# Minibinder variants against a Bacillaceae PRD domain-containing protein

The target is a PRD domain-containing protein from Bacillaceae.

Target sequence: MNQIQLEEKLSILLTSRVITKNAFNTTLNTFVFLSEKLKKEVIKDSEMFWTHMAMALTRIKEGESEEVPANAIINEMYETPYKSAIEEVIDFIHSLAGLELPEGELVYFYLHLHKVIESNK

Starting binder sequence: MSELERALEEIRELEALVDAILERDPSGEIERVVEKIRRYRDIVSNPAVRRALSEIVAAFDGADYSDPEFFEHSLRDEVRAQRLVLEAELEKEQ

A model of the two together, with the target as the first chain:
């Protein structure tokens, strides 16, 4: 997925009122941040992450959250070789969105970013 | 039945199956419904419907099933997003 494709998809979600403007802006700018970090204009195997992120940021603003996943998934999260890079992206998201991801969402962001970074290294 | 209503029937069925997998796995049924969506995508004329079905098919074709619980949560968000897009389109036609 490139930036133009992502913007097109996010625009449909925004105009249909599926996501908030904050979710639109934060997701699109996080793509740019990650693209610069990876030095890649096309971020492979990332399409589900961007949708998940935009939906998660919207539901957090509406006071909803995912349940914390099973311990096996949590342990997989902490074994990533990309922890520092993931935390930089998450810190960027927190700063730009003006919120902190609750634990149930944070775990899935960690897992998504691990797989995205792994596929684009 | 309109193309919007027909697409929404299939997407709602898929969403229910993905939600059920987060608790109990009927993976053979998901593949069946995704294949129905793919075939309908190829014949539908409404561009909003075609795009929504294409997004769902692309998500399932790109999924790495090595972590099924993880991908089921992400696939659910994609399916739900496209359902909500088409529900908004249907409301405009009323």
């Amino acid at each position: 997925m490139n930036q133009i494709q992502l913007e097109e998809k996010l625009s449909i979600l925004l105009t249909s009122r599926v996501i908030t403007k904050n979710a639109f802006n934060t997701t699109l700018n996080t793509f740019v941040f990650l693209s610069e970090k990876l030095k890649k204009e096309v971020i492979k195997d990332s399409e589900m992450f961007w949708t998940h992120m935009a939906m998660a940021l919207t539901r957090i603003k509406e006071g909803e959250s995912e349940e914390v996943p099973a311990n096996a998934i949590i342990n997989e999260m902490y074994e990533t070789p990309y922890k520092s890079a993931i935390e930089e992206v998450i810190d960027f998201i927190h700063s730009l969105a003006g919120l902190e991801l609750p634990e149930g969402e944070l775990v899935y962001f960690y897992l998504h970013l691990h797989k995205v970074i792994e596929s684009n290294k | 039945m309109s193309e919007l209503e027909r697409a929404l029937e299939e997407i709602r069925e898929l969403e229910a199956l993905v939600d059920a997998i987060l608790e109990r796995d009927p993976s053979g049924e998901i593949e069946r419904v995704v294949e129905k969506i793919r075939r309908y995508r190829d014949i539908v004329s409404n561009p909003a419907v075609r795009r929504a079905l294409s997004e769902i098919v692309a998500a399932f074709d790109g999924a790495d099933y090595s972590d099924p619980e993880f991908f089921e949560h992400s696939l659910r968000d994609e399916v739900r997003a496209q359902r909500l897009v088409l529900e908004a389109e249907l409301e405009k036609e009323q």

All structures and binding outcomes here are model predictions, so experiments might show something different.

## Step 1: Leu75→His + Asp77→Met

In the starting binder, the first baseline, Leu75 rests on target Met48. Binder Asp77, also in helix 4, hydrogen-bonds to target His52, touches Met55 and pairs with Arg59, but lies near the negative Glu66.

Following both swaps, the complex is predicted to be far more stable, and this variant becomes the baseline. His75 keeps the Met48 contact and Met77 lies against target His52. Binder His73 now hydrogen-bonds to His52 and binder Ala59 reaches Met48, while binder Phe71 and Ser74 lose contacts. The rearrangement may suit this surface better, but neither swap can be credited alone.

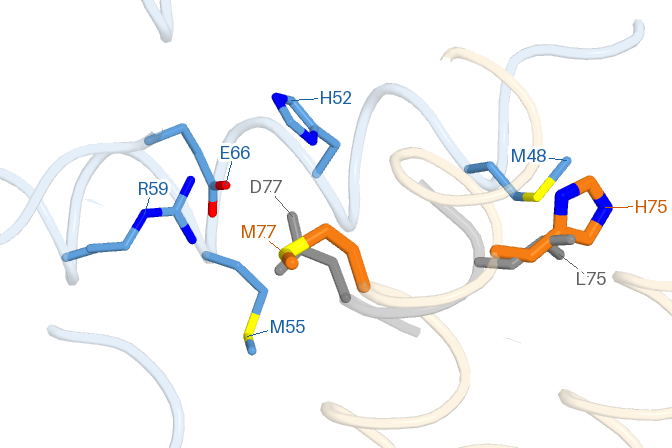
Leu75→His + Asp77→Met, with old side chains gray, new ones orange, and target Met48, His52, Met55, Arg59 and Glu66 blue. Here and below, any dashes link polar atoms that lie close in one sampled model; the text goes by what most predictions agree on, which may be fewer bonds.

## Step 2: His73→Glu

Binder His73, in helix 4, hydrogen-bonds to target His52 and also touches Glu66 and Tyr108.

Compared with the baseline, this variant's predicted binding is far worse, so it is dropped. Glu73 still meets target His52 and Tyr108, but loses the hydrogen bond and sits near target Glu105. The missing bond and repulsion between carboxylates probably explain the loss.

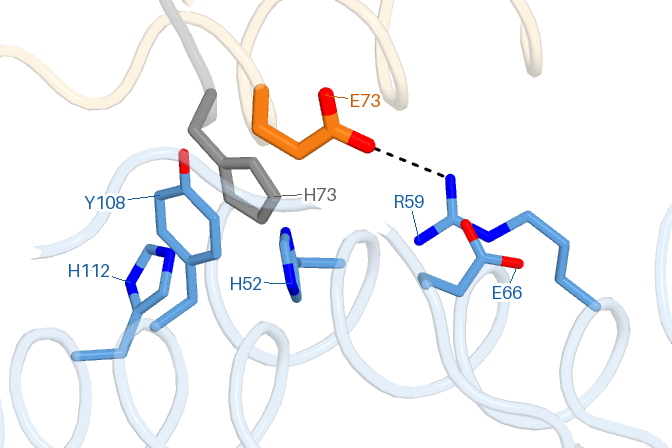
His73→Glu beside target His52, Arg59, Glu66, Tyr108 and His112.

## Step 3: Arg51→Glu + Ser74→Gln

Binder Arg51, in helix 3, leans on target Ile12. Binder Ser74, in helix 4, only grazes target Met48 and His112.

The pair compromises predicted affinity and is not kept. Glu51 hardly reaches Ile12, while Gln74 settles against Met48 and His112. Reduced cover of Ile12 or crowding by the longer glutamine could be responsible.

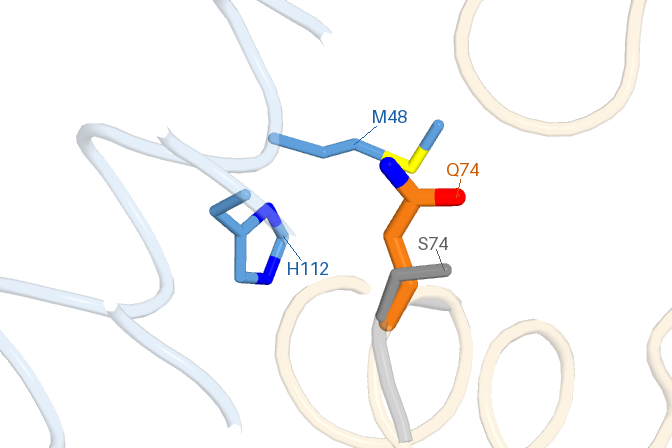
Ser74→Gln with target Met48 and His112.

## Step 4: Asp67→Ser + Arg76→Pro

Asp67, in a binder loop, lies near the like-charged target Glu76. Binder Arg76, in helix 4, forms a salt bridge with target Glu66.

Carrying these swaps, the binder is predicted to bind far worse than the baseline, which stays. Ser67 brushes target Lys115, and Pro76 has no lasting target contact. Proline lacks the backbone NH that helices use for hydrogen bonding, so distortion of helix 4 is plausible, though the swaps are not separated.

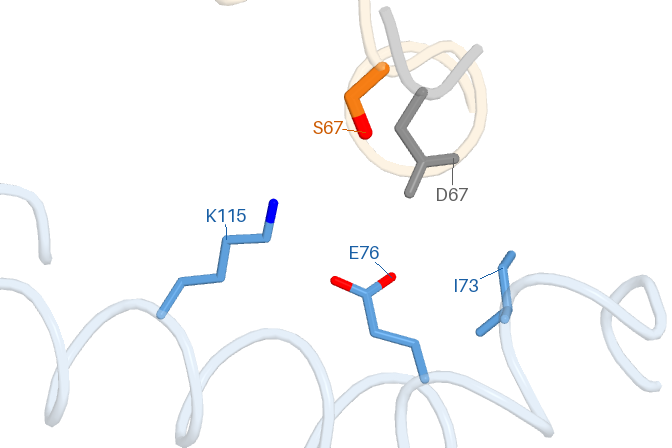
Asp67→Ser near target Ile73, Glu76 and Lys115.

## Step 5: His75→Tyr + Glu78→Gly

Binder His75 touches target Met48. One turn along, Glu78 forms a salt bridge with target Lys9 and sits against target Thr51, hydrogen-bonding to it.

Modelled binding trails the baseline by a wide margin, and the pair is discarded. Tyr75 stays on Met48, but Gly78 scarcely meets Met48 and Thr51, and binder Ala59 leaves Met48. Glycine removes side-chain packing and tends to loosen helices, making it the likelier cause.

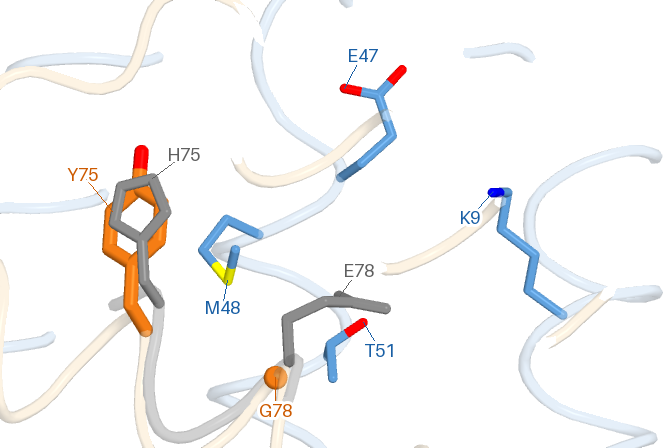
His75→Tyr + Glu78→Gly with target Lys9, Glu47, Met48 and Thr51.

## Step 6: Gln82→Trp

Binder Gln82, in helix 4, makes only glancing contact with target Lys9.

This swap raises predicted affinity and joins the baseline. Trp82 lies against target Lys9 and Ile12, binder Val85 gains contact with target Ser16, and binder Glu55 stops packing against Lys9. The broad indole ring probably helps by covering isoleucine and the nonpolar stem of lysine.

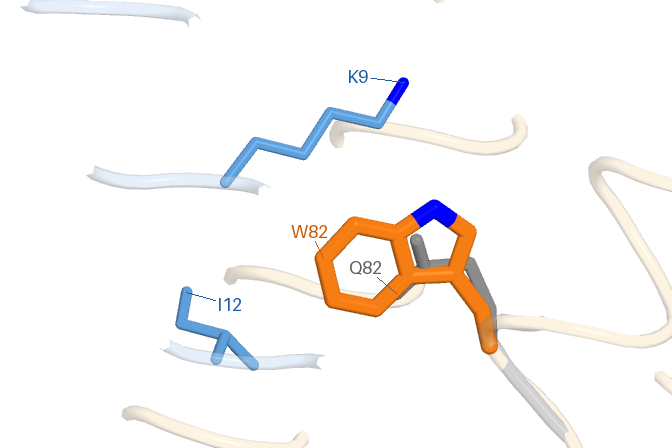
Gln82→Trp beside target Lys9 and Ile12.

## Step 7: His75→Tyr

Binder His75 still rests on target Met48.

Following this swap alone, the modelled complex is about equally stable, so histidine stays. Tyr75 covers the same methionine, suggesting either ring serves. Binder Ser74 gains a hydrogen bond to target His112, while binder His73 loses its bond to target His52. The result points to Gly78 as the liability in step 5.

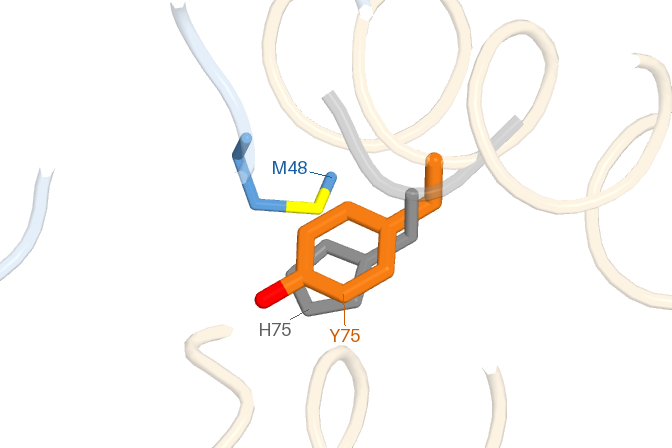
His75→Tyr next to target Met48.

## Step 8: Phe70→His

Binder Phe70, early in helix 4, lies across target Leu111, His112 and Lys115.

Set against the baseline, the variant has roughly equivalent predicted binding and is not adopted. His70 retains only Lys115, while binder Ser74 gains contact with target Met48. Full coverage of the Leu111 patch seems to matter little.

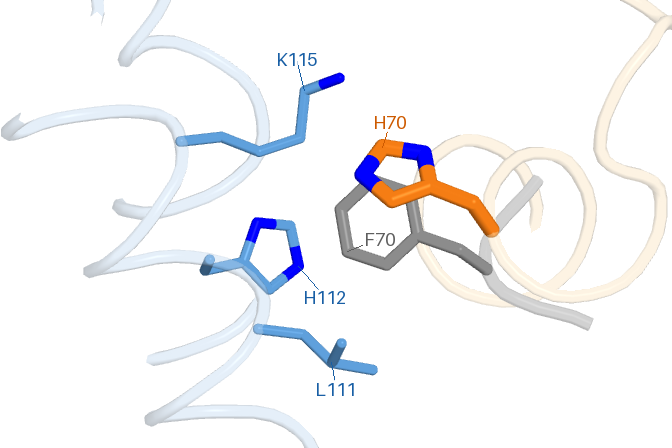
Phe70→His with target Leu111, His112 and Lys115.

## Step 9: Glu69→Tyr

Binder Glu69, in helix 4, hydrogen-bonds to the backbone of target Ala70 and touches target Ala70 and Ile73.

The swap leaves predicted affinity about the same, and the baseline holds. Tyr69 gives up those contacts and merely skims target Tyr108. The glutamate's hydrogen bond may be worth little because water can replace it.

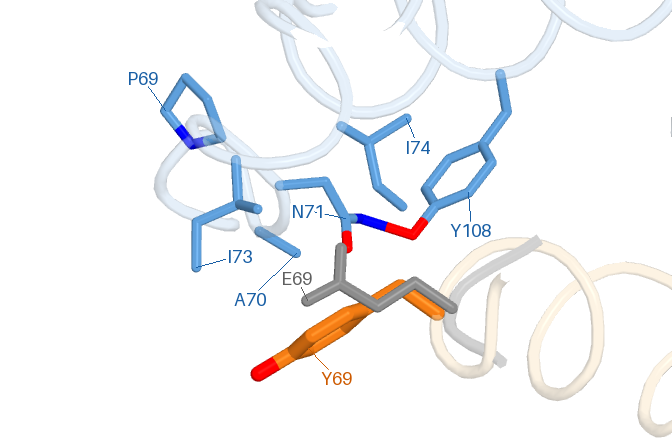
Glu69→Tyr near target Pro69, Ala70, Ile73 and Tyr108.

## Step 10: Asp67→Ala + Phe70→Met

Binder Asp67 sits near target Glu76, and binder Phe70 covers target Leu111, His112 and Lys115.

With both swaps, the binder is expected to bind much like the baseline, and neither is kept. Ala67 makes no persistent contact, and Met70 holds only Leu111. Relieved repulsion might offset lost packing, or both effects may be small.

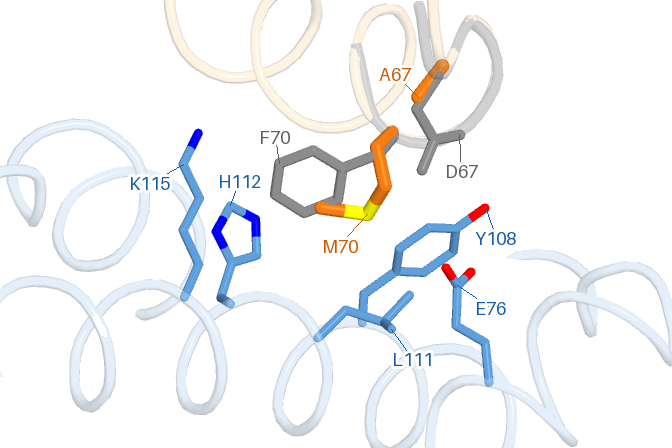
Asp67→Ala + Phe70→Met with target Glu76, Tyr108, Leu111, His112 and Lys115.

## Step 11: Glu69→Asp + Leu84→Lys

Binder Glu69 engages target Ala70 and Ile73. Leu84, late in binder helix 4, sits on target Val18.

Computed binding resembles that of the baseline, which remains. The shorter Asp69 keeps only Ile73, and Lys84 still meets Val18. Lysine's hydrocarbon stem can plausibly stand in for leucine.

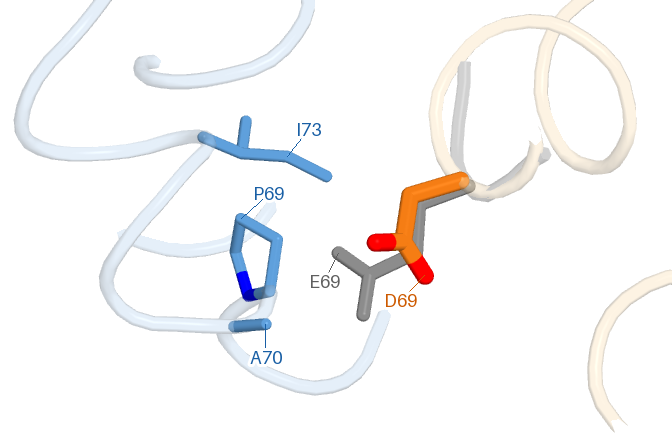
Glu69→Asp beside target Pro69, Ala70 and Ile73.

## Step 12: Phe70→Gln

The ring of binder Phe70 spans target Leu111, His112 and Lys115.

This swap keeps predicted affinity essentially unchanged and is not carried forward. Gln70 touches only Lys115 and hydrogen-bonds to it. The position apparently accepts a polar side chain as readily as an aromatic one.

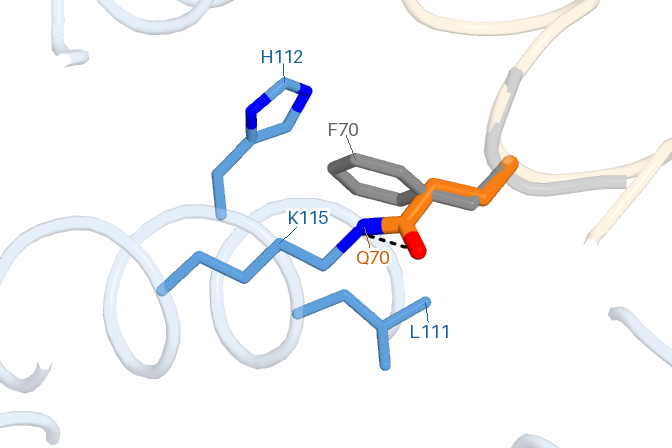
Phe70→Gln with target Leu111, His112 and Lys115.

## Step 13: Phe70→Tyr + Glu78→Leu

Binder Phe70 contacts target Leu111, His112 and Lys115. Binder Glu78 pairs with target Lys9, touches Met48 and hydrogen-bonds to Thr51.

After these swaps, the complex is predicted to be about as stable, so the baseline stands. Tyr70 keeps its patch and adds a hydrogen bond to His112. Leu78 loses the polar interactions but still fits against Met48 and Thr51, and binder Trp82 reaches target Leu13. Taken with step 5, this suggests bulk matters more than charge at position 78, although Tyr70 could be compensating.

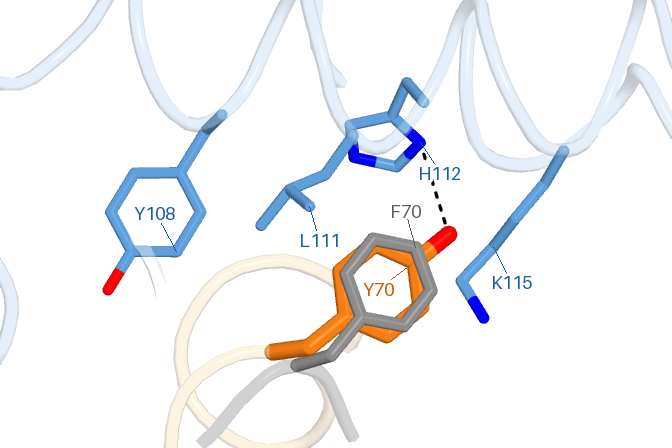
Phe70→Tyr near target Tyr108, Leu111, His112 and Lys115.

## Step 14: Phe70→Met

Binder Phe70, against target Leu111, His112 and Lys115, changes to methionine with binder Asp67 left in place.

The variant's computed binding is about level with the baseline, and phenylalanine stays. Met70 meets Leu111 and His112, where a flexible nonpolar chain seems adequate. This implies Asp67→Ala also has little effect in step 10.

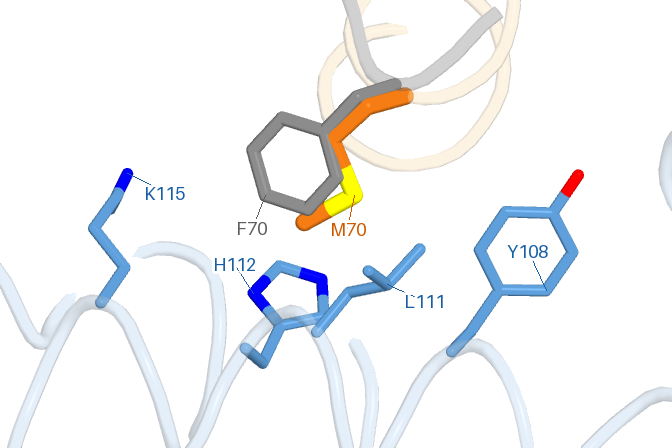
Phe70→Met beside target Tyr108, Leu111, His112 and Lys115.

## Step 15: Asp67→Leu + Ala81→Gly

Binder Asp67 neighbours target Glu76, while binder Ala81, in helix 4, presses against target Met55.

Together the swaps weaken predicted affinity and are dropped. Leu67 just brushes Glu76, and Gly81 only grazes target Leu13, Val18 and Met55. Among other shifts, binder Asp64 gains a salt bridge to target Lys115, but binder His73 loses its hydrogen bond. Glycine may cost both packing and helix stability, though its effect is not isolated.

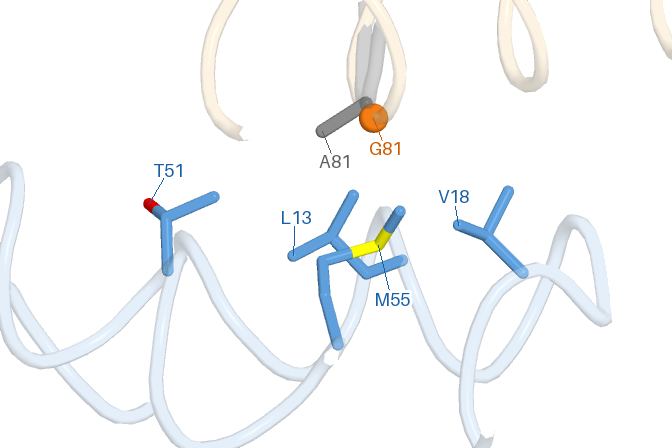
Ala81→Gly with target Leu13, Val18, Thr51 and Met55.

## Step 16: His73→Tyr

Binder His73 nestles among target His52, Glu66 and Tyr108, hydrogen-bonding to His52.

Carrying tyrosine, the binder is predicted to bind like the baseline, which is retained. Tyr73 preserves those contacts and adds hydrogen bonds to target Arg59 and Glu105, without evident benefit. Alongside step 2, this suggests the site favors an uncharged ring that can hydrogen-bond.

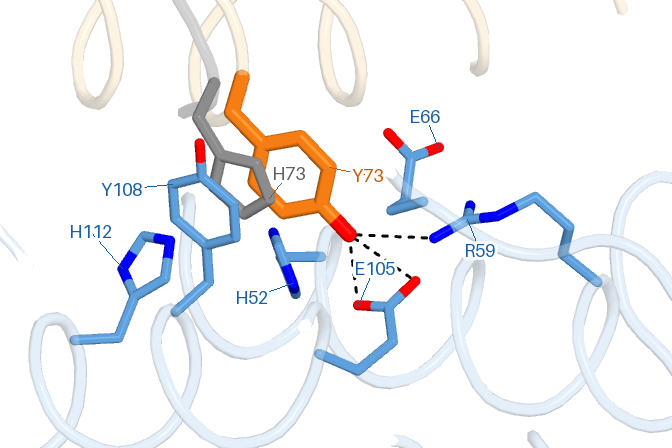
His73→Tyr among target His52, Arg59, Glu66, Glu105 and Tyr108.

## Step 17: Arg76→Lys

Binder Arg76 forms a salt bridge with target Glu66.

Predicted binding is similar to the baseline's, so arginine stays. Lys76 remains positive but finds no stable partner on the target. The bridge therefore looks dispensable, which supports helix disruption as the explanation for step 4.

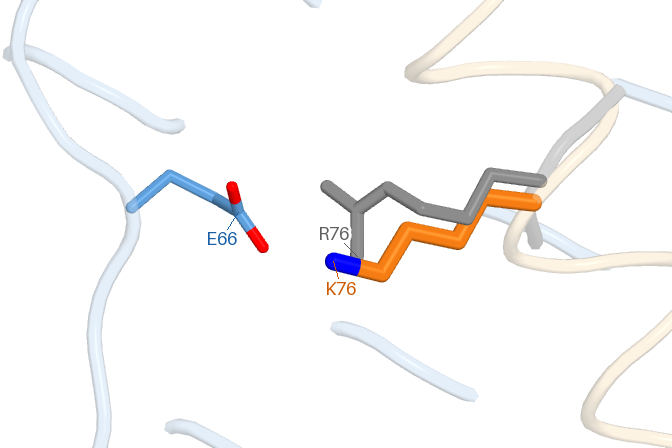
Arg76→Lys near target Glu66.

## Step 18: Glu55→Lys + Leu84→Asp

Binder Glu55, in helix 3, pairs with target Lys9, and binder Leu84 covers target Val18.

These swaps lower predicted affinity and are not kept. Lys55 bridges to target Glu47 instead, which now also lies near the like-charged binder Glu78. Asp84 stays on Val18, and binder Val85 loses target Ser16. A short carboxylate against valine may be costly, as may the altered charge pairing.

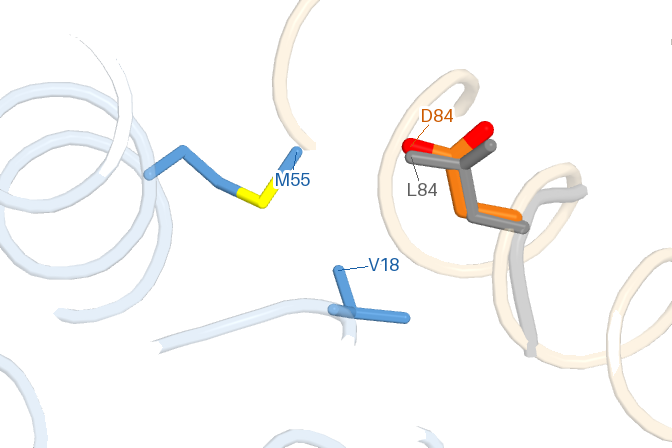
Leu84→Asp with target Val18 and Met55.

## Step 19: His73→Glu + Val85→Ser

Binder His73 contacts target His52, Glu66 and Tyr108. Binder Val85, late in helix 4, rests on target Ile12 and Ser16.

Following this pair, the complex is predicted to be far less stable, and the baseline stays. The binder's placement is too uncertain to assign contacts. Glu73 is already damaging alone in step 2, so any extra cost of a polar serine facing Ile12 is unknown.

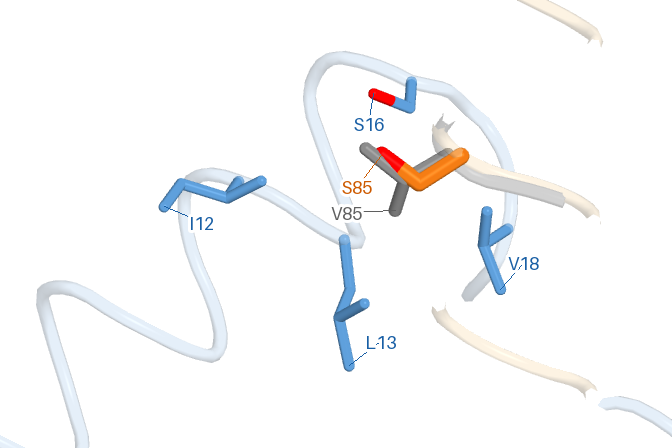
Val85→Ser near target Ile12, Leu13, Ser16 and Val18, with the variant laid onto the baseline's pose.

## The best design

The best predicted design comes from step 6. It carries Leu75→His + Asp77→Met + Gln82→Trp and ranks far above the start, with a confidently modelled interface.

Final binder sequence: MSELERALEEIRELEALVDAILERDPSGEIERVVEKIRRYRDIVSNPAVRRALSEIVAAFDGADYSDPEFFEHSHRMEVRAWRLVLEAELEKEQ

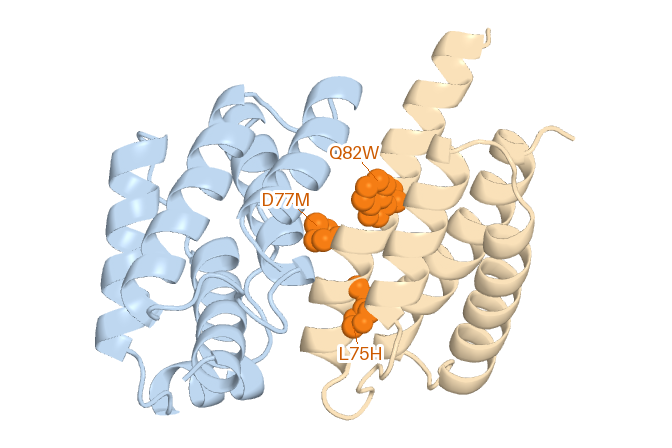
The whole final complex, with the target pale blue, the binder pale orange and side chains that differ from the start as orange spheres.

## What the target wants from a binder

The predictions favor an intact binder helix 4, which carries most of the interface. Position 73 suits histidine or tyrosine against target His52 and Tyr108. His75 and Met77 are favored together against target Met48 and His52, with tyrosine also accepted at 75. Position 82 benefits from tryptophan over target Lys9 and Ile12. Paired swaps suggest, less firmly, a substantial side chain at 78, alanine over glycine at 81, and leucine or lysine at 84.

Binder positions 69 and 70 tolerate varied chemistry, and added hydrogen bonds do not reliably improve predicted binding. The clearest thing to avoid is glutamate at 73. The predictions also disfavor variants with proline or glycine within helix 4, and the pairs Arg51→Glu + Ser74→Gln and Glu55→Lys + Leu84→Asp, each of which puts an acid beside a nonpolar target residue.